# Reading a nanobody interface against a DUF493 protein, swap by swap

The target is a DUF493 domain-containing protein from Bacteroidota: MEPSQFRDLLNENNAWPSVYMFKFICPSDASTIAEVKGLFQGEISDLVMRDSSNGNYVSITIKTRVHDAGEVITYYEKASHIKGLMAL

The starting binder is a nanobody: QVQLQESGGGSVQAGGSLTLSCAASGYTSSIYLMGWFRQAPGKENEGVAAINLRGGLATYADSVKGRFTISRDNAKDTVYLRMNSLKPEDTAIYYCASSTLPVFEREAFDYWGQGTQVTVSS

Predicted complex (target, then binder):
Amino acid sequence: MEPSQFRDLLNENNAWPSVYMFKFICPSDASTIAEVKGLFQGEISDLVMRDSSNGNYVSITIKTRVHDAGEVITYYEKASHIKGLMAL
Amino acid sequence: QVQLQESGGGSVQAGGSLTLSCAASGYTSSIYLMGWFRQAPGKENEGVAAINLRGGLATYADSVKGRFTISRDNAKDTVYLRMNSLKPEDTAIYYCASSTLPVFEREAFDYWGQGTQVTVSS
């Protein structure tokens, strides 16, 4: 896949700057959750967490202001250093 | 630069099983997700399953949940898709793909295999 396709998708679906919603799924593990929150370093405008029905996973929804698609991609690049994460 | 090679496709009767394999080579240490997408005639390419190579978390499309299992063998840089209880609707070309990002979205996958045909007869 060409590197620009995800950037193009983001630009087609968003007007910048905007508040962008990240949705992560990870094991319900305190250190992983802390790493996810730490990606944003106090720039979070909203945070919602929901456990799975059996408690093995957590959904973390984070809203933050972003200025362009590149900033969104940068957040995902930083997230790739966190073990066991999936973004939806 | 990553290369992906699928295998294990074929024809099977409804209710049957197949296991697909995808072997990754090249810069495999850069891979965060591996997954399977499928393309049926006249339909859009859709995500089927993905697995995080750095923690084993797997996710599935609703249409295959409970029937398909994605798994990994990191020592071989290989992922598997075990497909049970196959239906004619599962007939498609199945593509293996990899991403350096944790995002299960087709446009975020950088490298793609050539595809393997799965045909499920009624």
């Amino acid at each position: 896949m060409e590197p620009s396709q995800f950037r193009d998708l983001l630009n087609e679906n968003n007007a910048w700057p905007s508040v962008y919603m990240f949705k992560f799924i990870c094991p319900s593990d305190a250190s992983t959750i802390a790493e996810v929150k730490g990606l944003f370093q106090g720039e979070i405008s909203d945070l919602v967490m929901r456990d799975s029905s059996n408690g093995n996973y957590v959904s973390i929804t984070i809203k933050t202001r972003v200025h362009d698609a590149g900033e969104v991609i940068t957040y995902y690049e930083k997230a790739s250093h966190i073990k066991g994460l999936m973004a939806l | 630069q990553v290369q992906l090679q699928e295998s294990g496709g074929g024809s099977v009767q409804a209710g049957g099983s197949l296991t697909l394999s995808c072997a990754a080579s090249g810069y495999t240490s850069s891979i965060y997700l591996m997954g399977w997408f499928r393309q049926a005639p006249g339909k859009e390419n859709e995500g089927v399953a993905a697995i995080n190579l750095r923690g084993g978390l797997a996710t599935y499309a609703d249409s295959v949940k409970g029937r398909f299992t994605i798994s990994r063998d990191n020592a071989k840089d290989t992922v598997y898709l075990r497909m049970n209880s196959l239906k004619p609707e599962d007939t498609a070309i199945y593509y293996c793909a990899s991403s350096t990002l944790p995002v299960f979205e087709r446009e975020a996958f950088d490298y793609w295999g050539q595809g393997t045909q799965v045909t499920v007869s009624s």

Every structure and outcome here is a computed prediction, plausible but untested by experiment. Numbering is sequential along each chain, not an antibody scheme.

The site has two neighboring parts. Near the target's C-terminus, a loop through Gly84 leads into a strand, Leu85 to Ala87. The binder's CDR1 and CDR2 loops gather around that strand's Met86, while CDR3 hydrogen-bonds to its backbone. CDR3 also covers a helical surface bearing the target's Phe6, Tyr76, Glu77 and Ser80. Each mutant is made from, and compared with, the best sequence so far, called the working design.

## T59Y

The T59Y mutant is thought to be far less able to bind. The binder's Thr59, in CDR2, rests against target Met86. With tyrosine there, the nanobody cannot be placed reliably, so no new contacts explain the loss. Threonine stays.

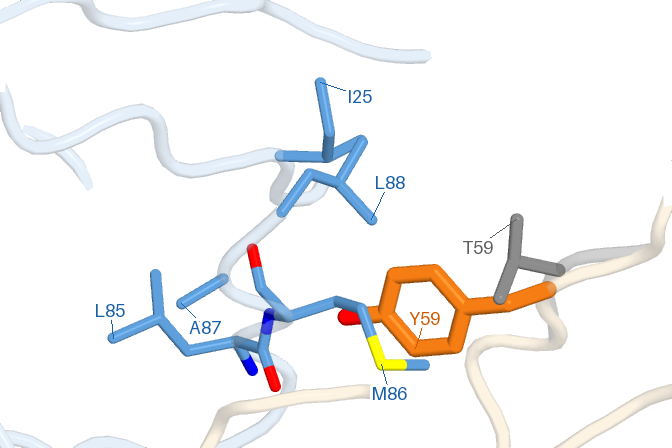
T59Y overlaid on the earlier pose, with the old side chain gray, the new one orange, and target residues including Ile25, Met86 and Leu88 blue. Dashes in these pictures mark polar contacts in a single prediction; the text goes by what most predictions agree on, which may be fewer bonds.

## Y32K

The predicted effect of Y32K is favorable for binding. In CDR1, Tyr32 touches target Ser80 and Leu85 and hydrogen-bonds to the target backbone. Lysine keeps only the Ser80 contact, but the binder's Ala50 now meets target Met86, and its Pro102 meets target Leu85. Removing the ring may let the surrounding loops settle differently. Y32K enters the working design.

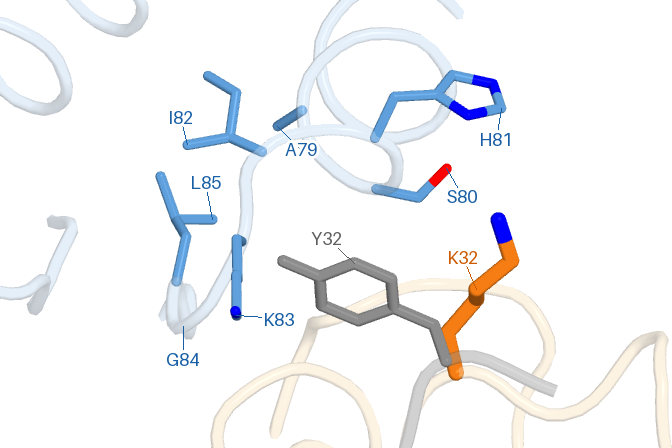
Y32K beside target residues Ala79 through Leu85.

## L33Q+T100R+P102V+D110T

With L33Q+T100R+P102V+D110T, the binder is expected to bind less tightly. In CDR3, Arg100 gains a salt bridge to target Glu77, and the Val102 backbone hydrogen-bonds to target Ser80. However, polar Gln33 now lies against the target's greasy Met86, which loses touch with binder Ala50. That mismatch could outweigh the gains, though no swap is isolated. None is kept.

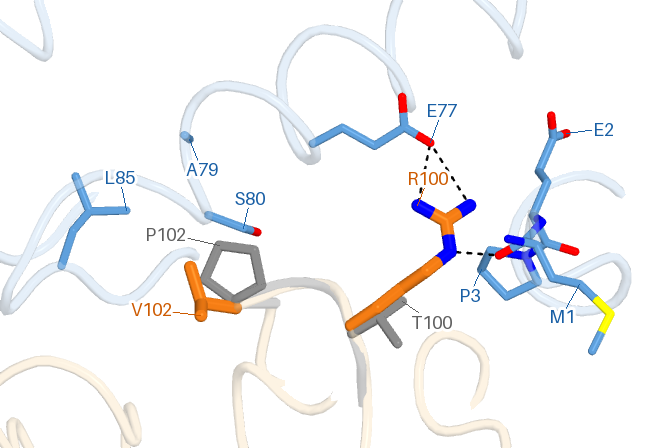
P102V and T100R near target Met1, Glu77, Ser80 and Leu85.

## P102E

P102E is thought to leave the binder much less able to bind. Its Pro102 nestles among target Ala79, Ser80 and Leu85, with a backbone hydrogen bond to Ala87. The mutant has no dependable modelled arrangement, perhaps because burying a carboxylate here is costly. Proline stays.

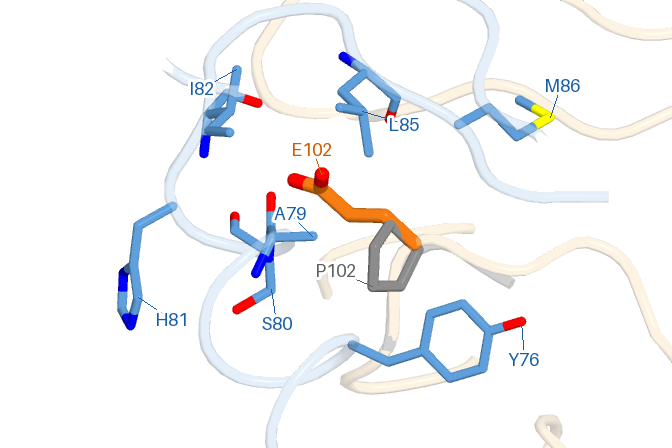
P102E overlaid on the earlier pose near target Ala79, Ser80 and Leu85.

## P102M

The computed effect of P102M is strongly unfavorable for binding. Methionine preserves contact with target Ser80, Leu85 and Ala87 but loses Ala79. So modest a change hardly explains so large a penalty, although a long, flexible chain may suit this spot less than a compact one. The swap is dropped.

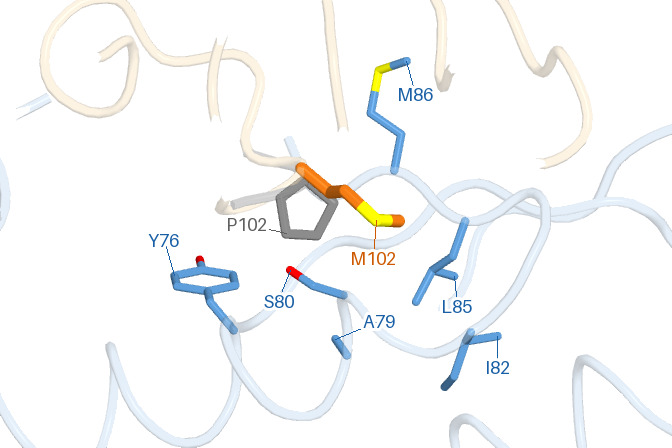
P102M among target Tyr76, Ala79, Ser80 and Leu85.

## K32N+L33Q+R54Q+L57Y

With K32N+L33Q+R54Q+L57Y, binding is expected to be far weaker. The binder's Leu33 and Leu57 normally flank target Met86, and its Arg54 hydrogen-bonds to the backbone of target His81. No trustworthy complex emerges, and the blame cannot be divided among these CDR1 and CDR2 swaps. The working design stands.

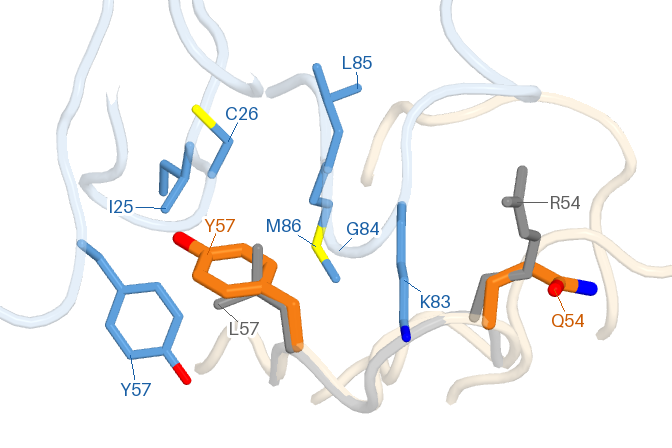
L57Y and R54Q overlaid on the earlier pose near target Ile25, Lys83 and Met86.

## N52M+R54K+V103A+F104E

The N52M+R54K+V103A+F104E mutant is thought to be far less able to bind. Methionine cannot reproduce the hydrogen bond from binder Asn52 to the backbone of target Leu85. The CDR3 swaps remove nonpolar surface that covers target Tyr76, Met86 and Leu88. Either loss could matter, but the mutant's placement is too uncertain to tell. It is set aside.

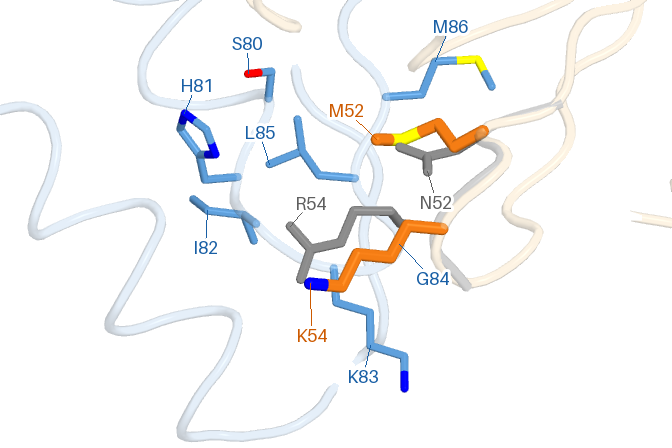
R54K and N52M overlaid on the earlier pose along target Ser80 through Met86.

## L57V

The predicted effect of L57V is roughly neutral for binding. In CDR2, valine still touches the target's Ile25, Tyr57 and Gly84 but no longer reaches Leu85 or Met86. The binder's Thr59 picks up target Leu88, possibly compensating. With no clear gain, leucine stays.

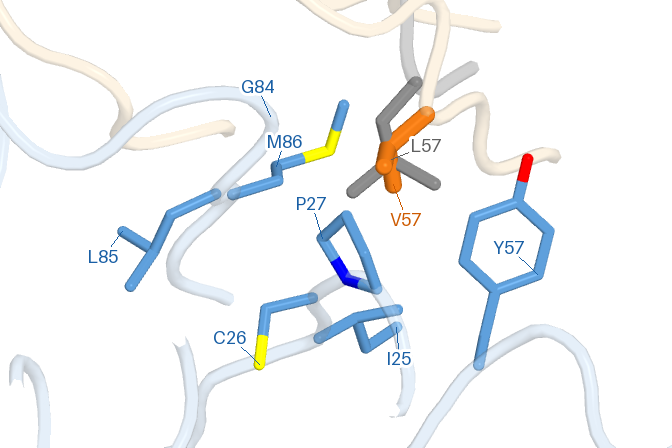
L57V facing target Ile25, Tyr57, Gly84 and Met86.

## L33F

With L33F, the binder is expected to bind much less tightly. Its Leu33 leans on target Met86, and phenylalanine yields no credible docked structure. Both side chains are hydrophobic, so size or shape is the likelier problem. Leucine is retained.

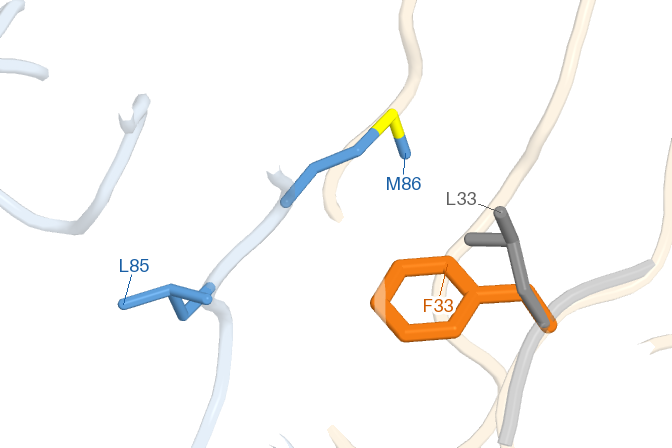
L33F overlaid on the earlier pose beside target Leu85 and Met86.

## A50L+G55R+L57S+F104I

A50L+G55R+L57S+F104I is thought to leave the binder far less able to bind. Its Ala50, Leu57 and Phe104 all touch target Met86, while its Gly55 skims target Lys83 and Gly84. Reshaping so much around the methionine may spoil the fit, though there is no reliable structure to check. Nothing carries forward.

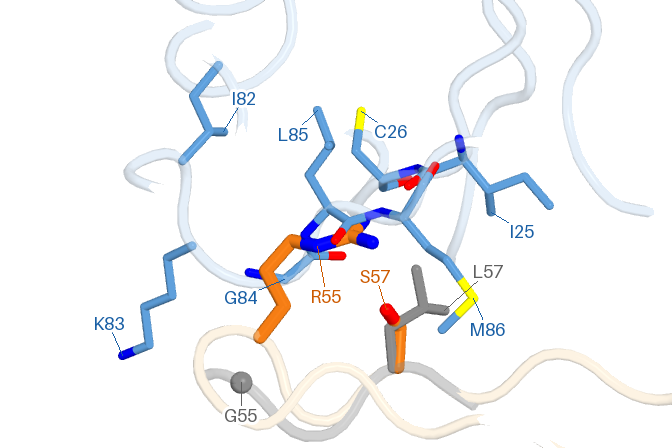
L57S and G55R overlaid on the earlier pose near target Ile25, Lys83, Gly84 and Met86.

## I51L

The computed effect of I51L is about neutral for binding. Either side chain leaves this CDR2 position only grazing target Met86, consistent with a minor role at the interface. The working design keeps isoleucine.

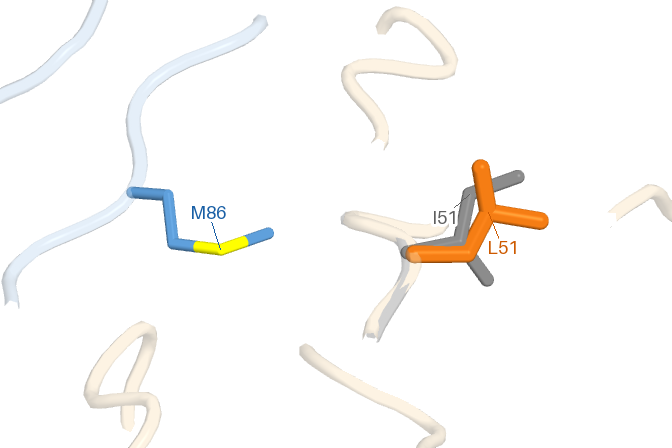
I51L near target Met86.

## R54F

With R54F, the binder is expected to bind about as tightly. Arginine's hydrogen bond to the backbone of target His81 gives way to ring contacts along His81, Ile82 and Lys83. The main-chain bond to target Gly84 survives. The trade appears even, and arginine stays.

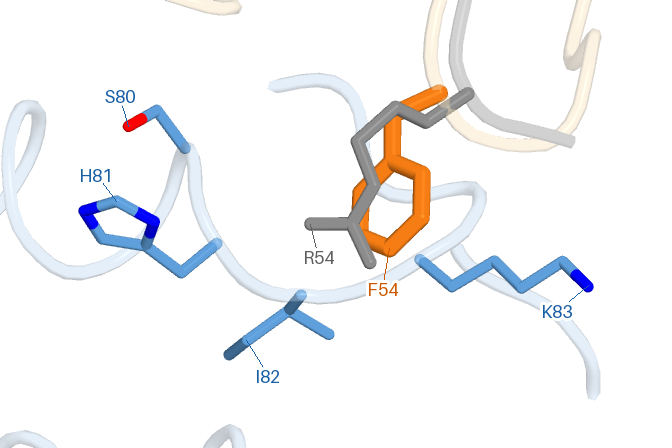
R54F alongside target Ser80, His81, Ile82 and Lys83.

## L57F+L101S+F104L+E107V

The L57F+L101S+F104L+E107V mutant is thought to be much less able to bind. Both parts of the site are affected: binder Leu57 and Phe104 cover target Met86, while binder Leu101 and Glu107 cover target Phe6. Serine would offer less nonpolar surface, but with several swaps and no convincing complex, the cause remains open. The mutant is discarded.

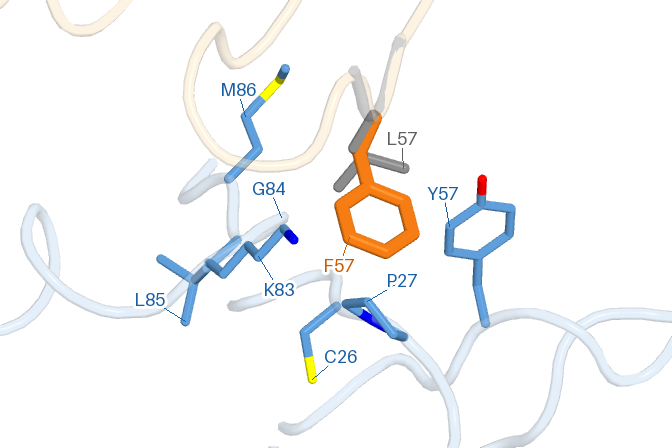
L57F overlaid on the earlier pose near target Pro27, Tyr57 and Met86.

## A108W

The predicted effect of A108W is strongly unfavorable for binding. In CDR3, little Ala108 sits directly against target Phe6. The mutant has no well-defined placement, and a reasonable guess is that tryptophan lacks room. Alanine stays.

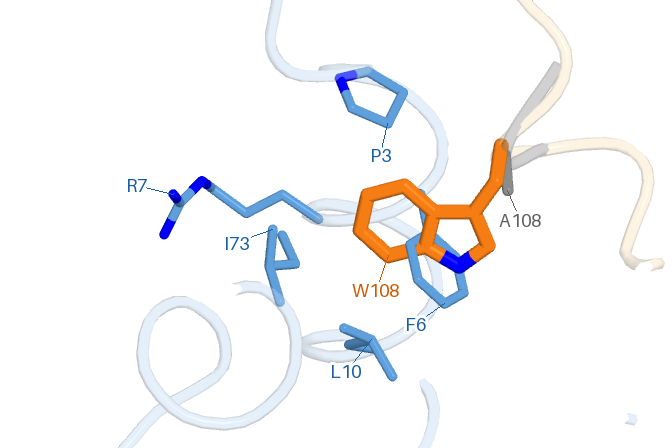
A108W overlaid on the earlier pose near target Pro3, Phe6 and Ile73.

## T59Y on the Y32K background

With T59Y, the binder is now expected to bind more tightly. Where threonine touches only target Met86, the tyrosine ring spans Ile25, Met86 and Leu88, plausibly burying more hydrophobic surface. This swap fares very poorly in the starting sequence, which differs only by Y32K. The contacts do not explain that dependence, but it shows that a swap must be judged in its background. T59Y joins the working design.

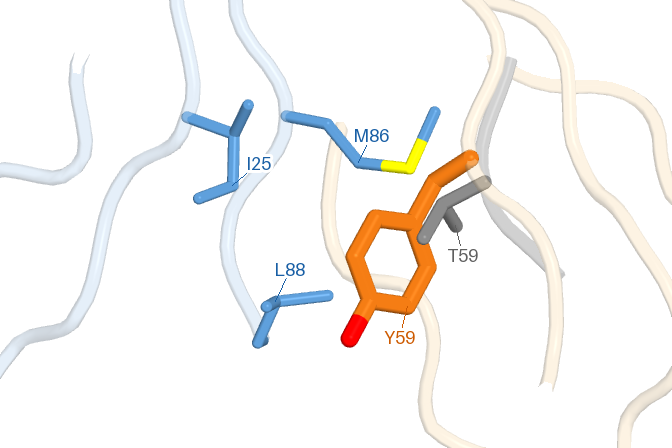
T59Y with target Ile25, Met86 and Leu88.

## L57K

L57K is thought to leave the binder far less able to bind. Its Leu57 occupies a largely nonpolar patch formed by target Ile25, Cys26, Tyr57, Gly84 and Met86. Lysine gives no reliable complex, probably because its charge is poorly accommodated there. Leucine remains.

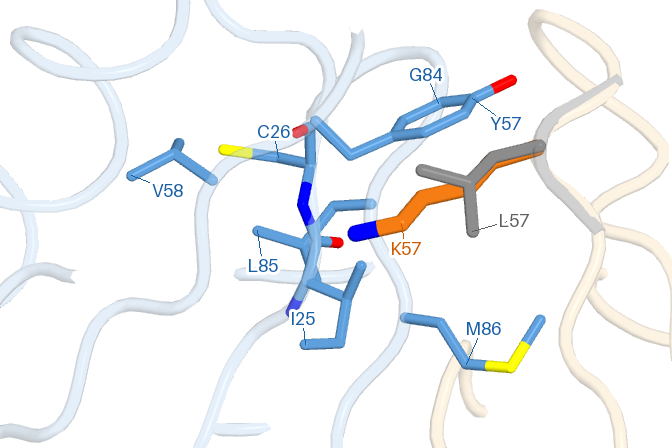
L57K overlaid on the earlier pose near target Ile25, Cys26, Tyr57 and Met86.

## T100R+P102V+V103L+E105R

The computed effect of T100R+P102V+V103L+E105R is favorable for binding. In CDR3, Thr100 merely brushes target Ser80, whereas arginine forms a salt bridge with target Glu77 and hydrogen-bonds to the backbone of target Met1. The binder's Val102 has the backbone NH that proline lacks and gains a hydrogen bond to target Ser80.

At binder position 103, leucine reaches beyond target Tyr76 to Phe6, Ala87 and Leu88. At 105, arginine trades contacts with target Phe6 and Leu9 for packing and a hydrogen bond at the target's Leu88. All four swaps are kept, and none can be credited alone. T100R and P102V also occur in an earlier unfavorable mutant, so their partners or background seem to matter.

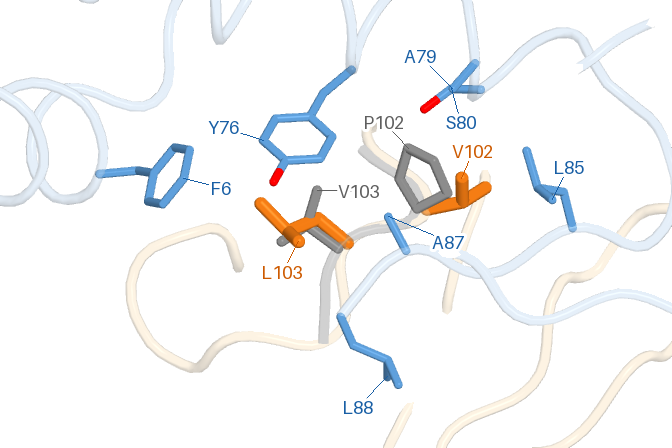
P102V and V103L among target Phe6, Tyr76, Ser80, Ala87 and Leu88.

## Y32K+T59Y+T100R+P102V+V103L+E105R

The best design overall, predicted to bind far better than the start, is: QVQLQESGGGSVQAGGSLTLSCAASGYTSSIKLMGWFRQAPGKENEGVAAINLRGGLAYYADSVKGRFTISRDNAKDTVYLRMNSLKPEDTAIYYCASSRLVLFRREAFDYWGQGTQVTVSS

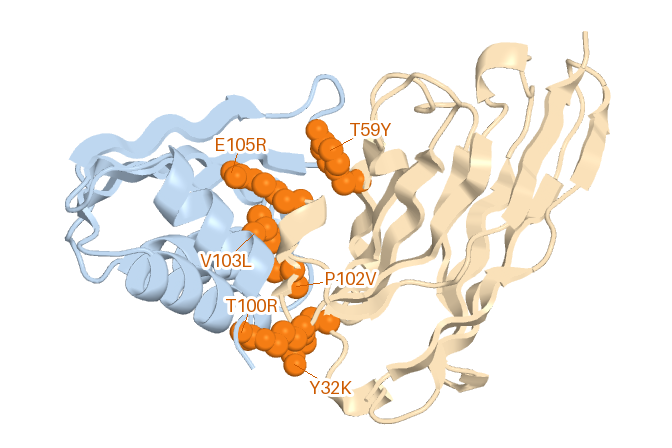
The whole final complex, with the target pale blue, the binder pale orange, and side chains that differ from the start as orange spheres.

## What this target wants from a binder

The predictions favor a fitted nonpolar collar around target Met86, made from binder Leu33, Ala50, Leu57, Phe104 and, once Lys32 is present, Tyr59. They also favor hydrogen bonds to the target's backbone: from the binder's Asn52 side chain to Leu85, and from its main chain at 102 and 104 to Ala87.

Over the helices, the preferred design places binder Leu101 and Leu103 on target Tyr76, with binder Glu107 and a small residue at 108 against target Phe6. Arginines at 100 and 105, facing target Glu77 and Leu88, are supported only as part of a combination.

Binder position 102 appears to need a compact side chain, either proline or, in suitable company, valine. There is some freedom for leucine at 51, phenylalanine at 54 and valine at 57. The predictions argue against bulky rings at 33 and 108, lysine at 57, and long or charged side chains at 102.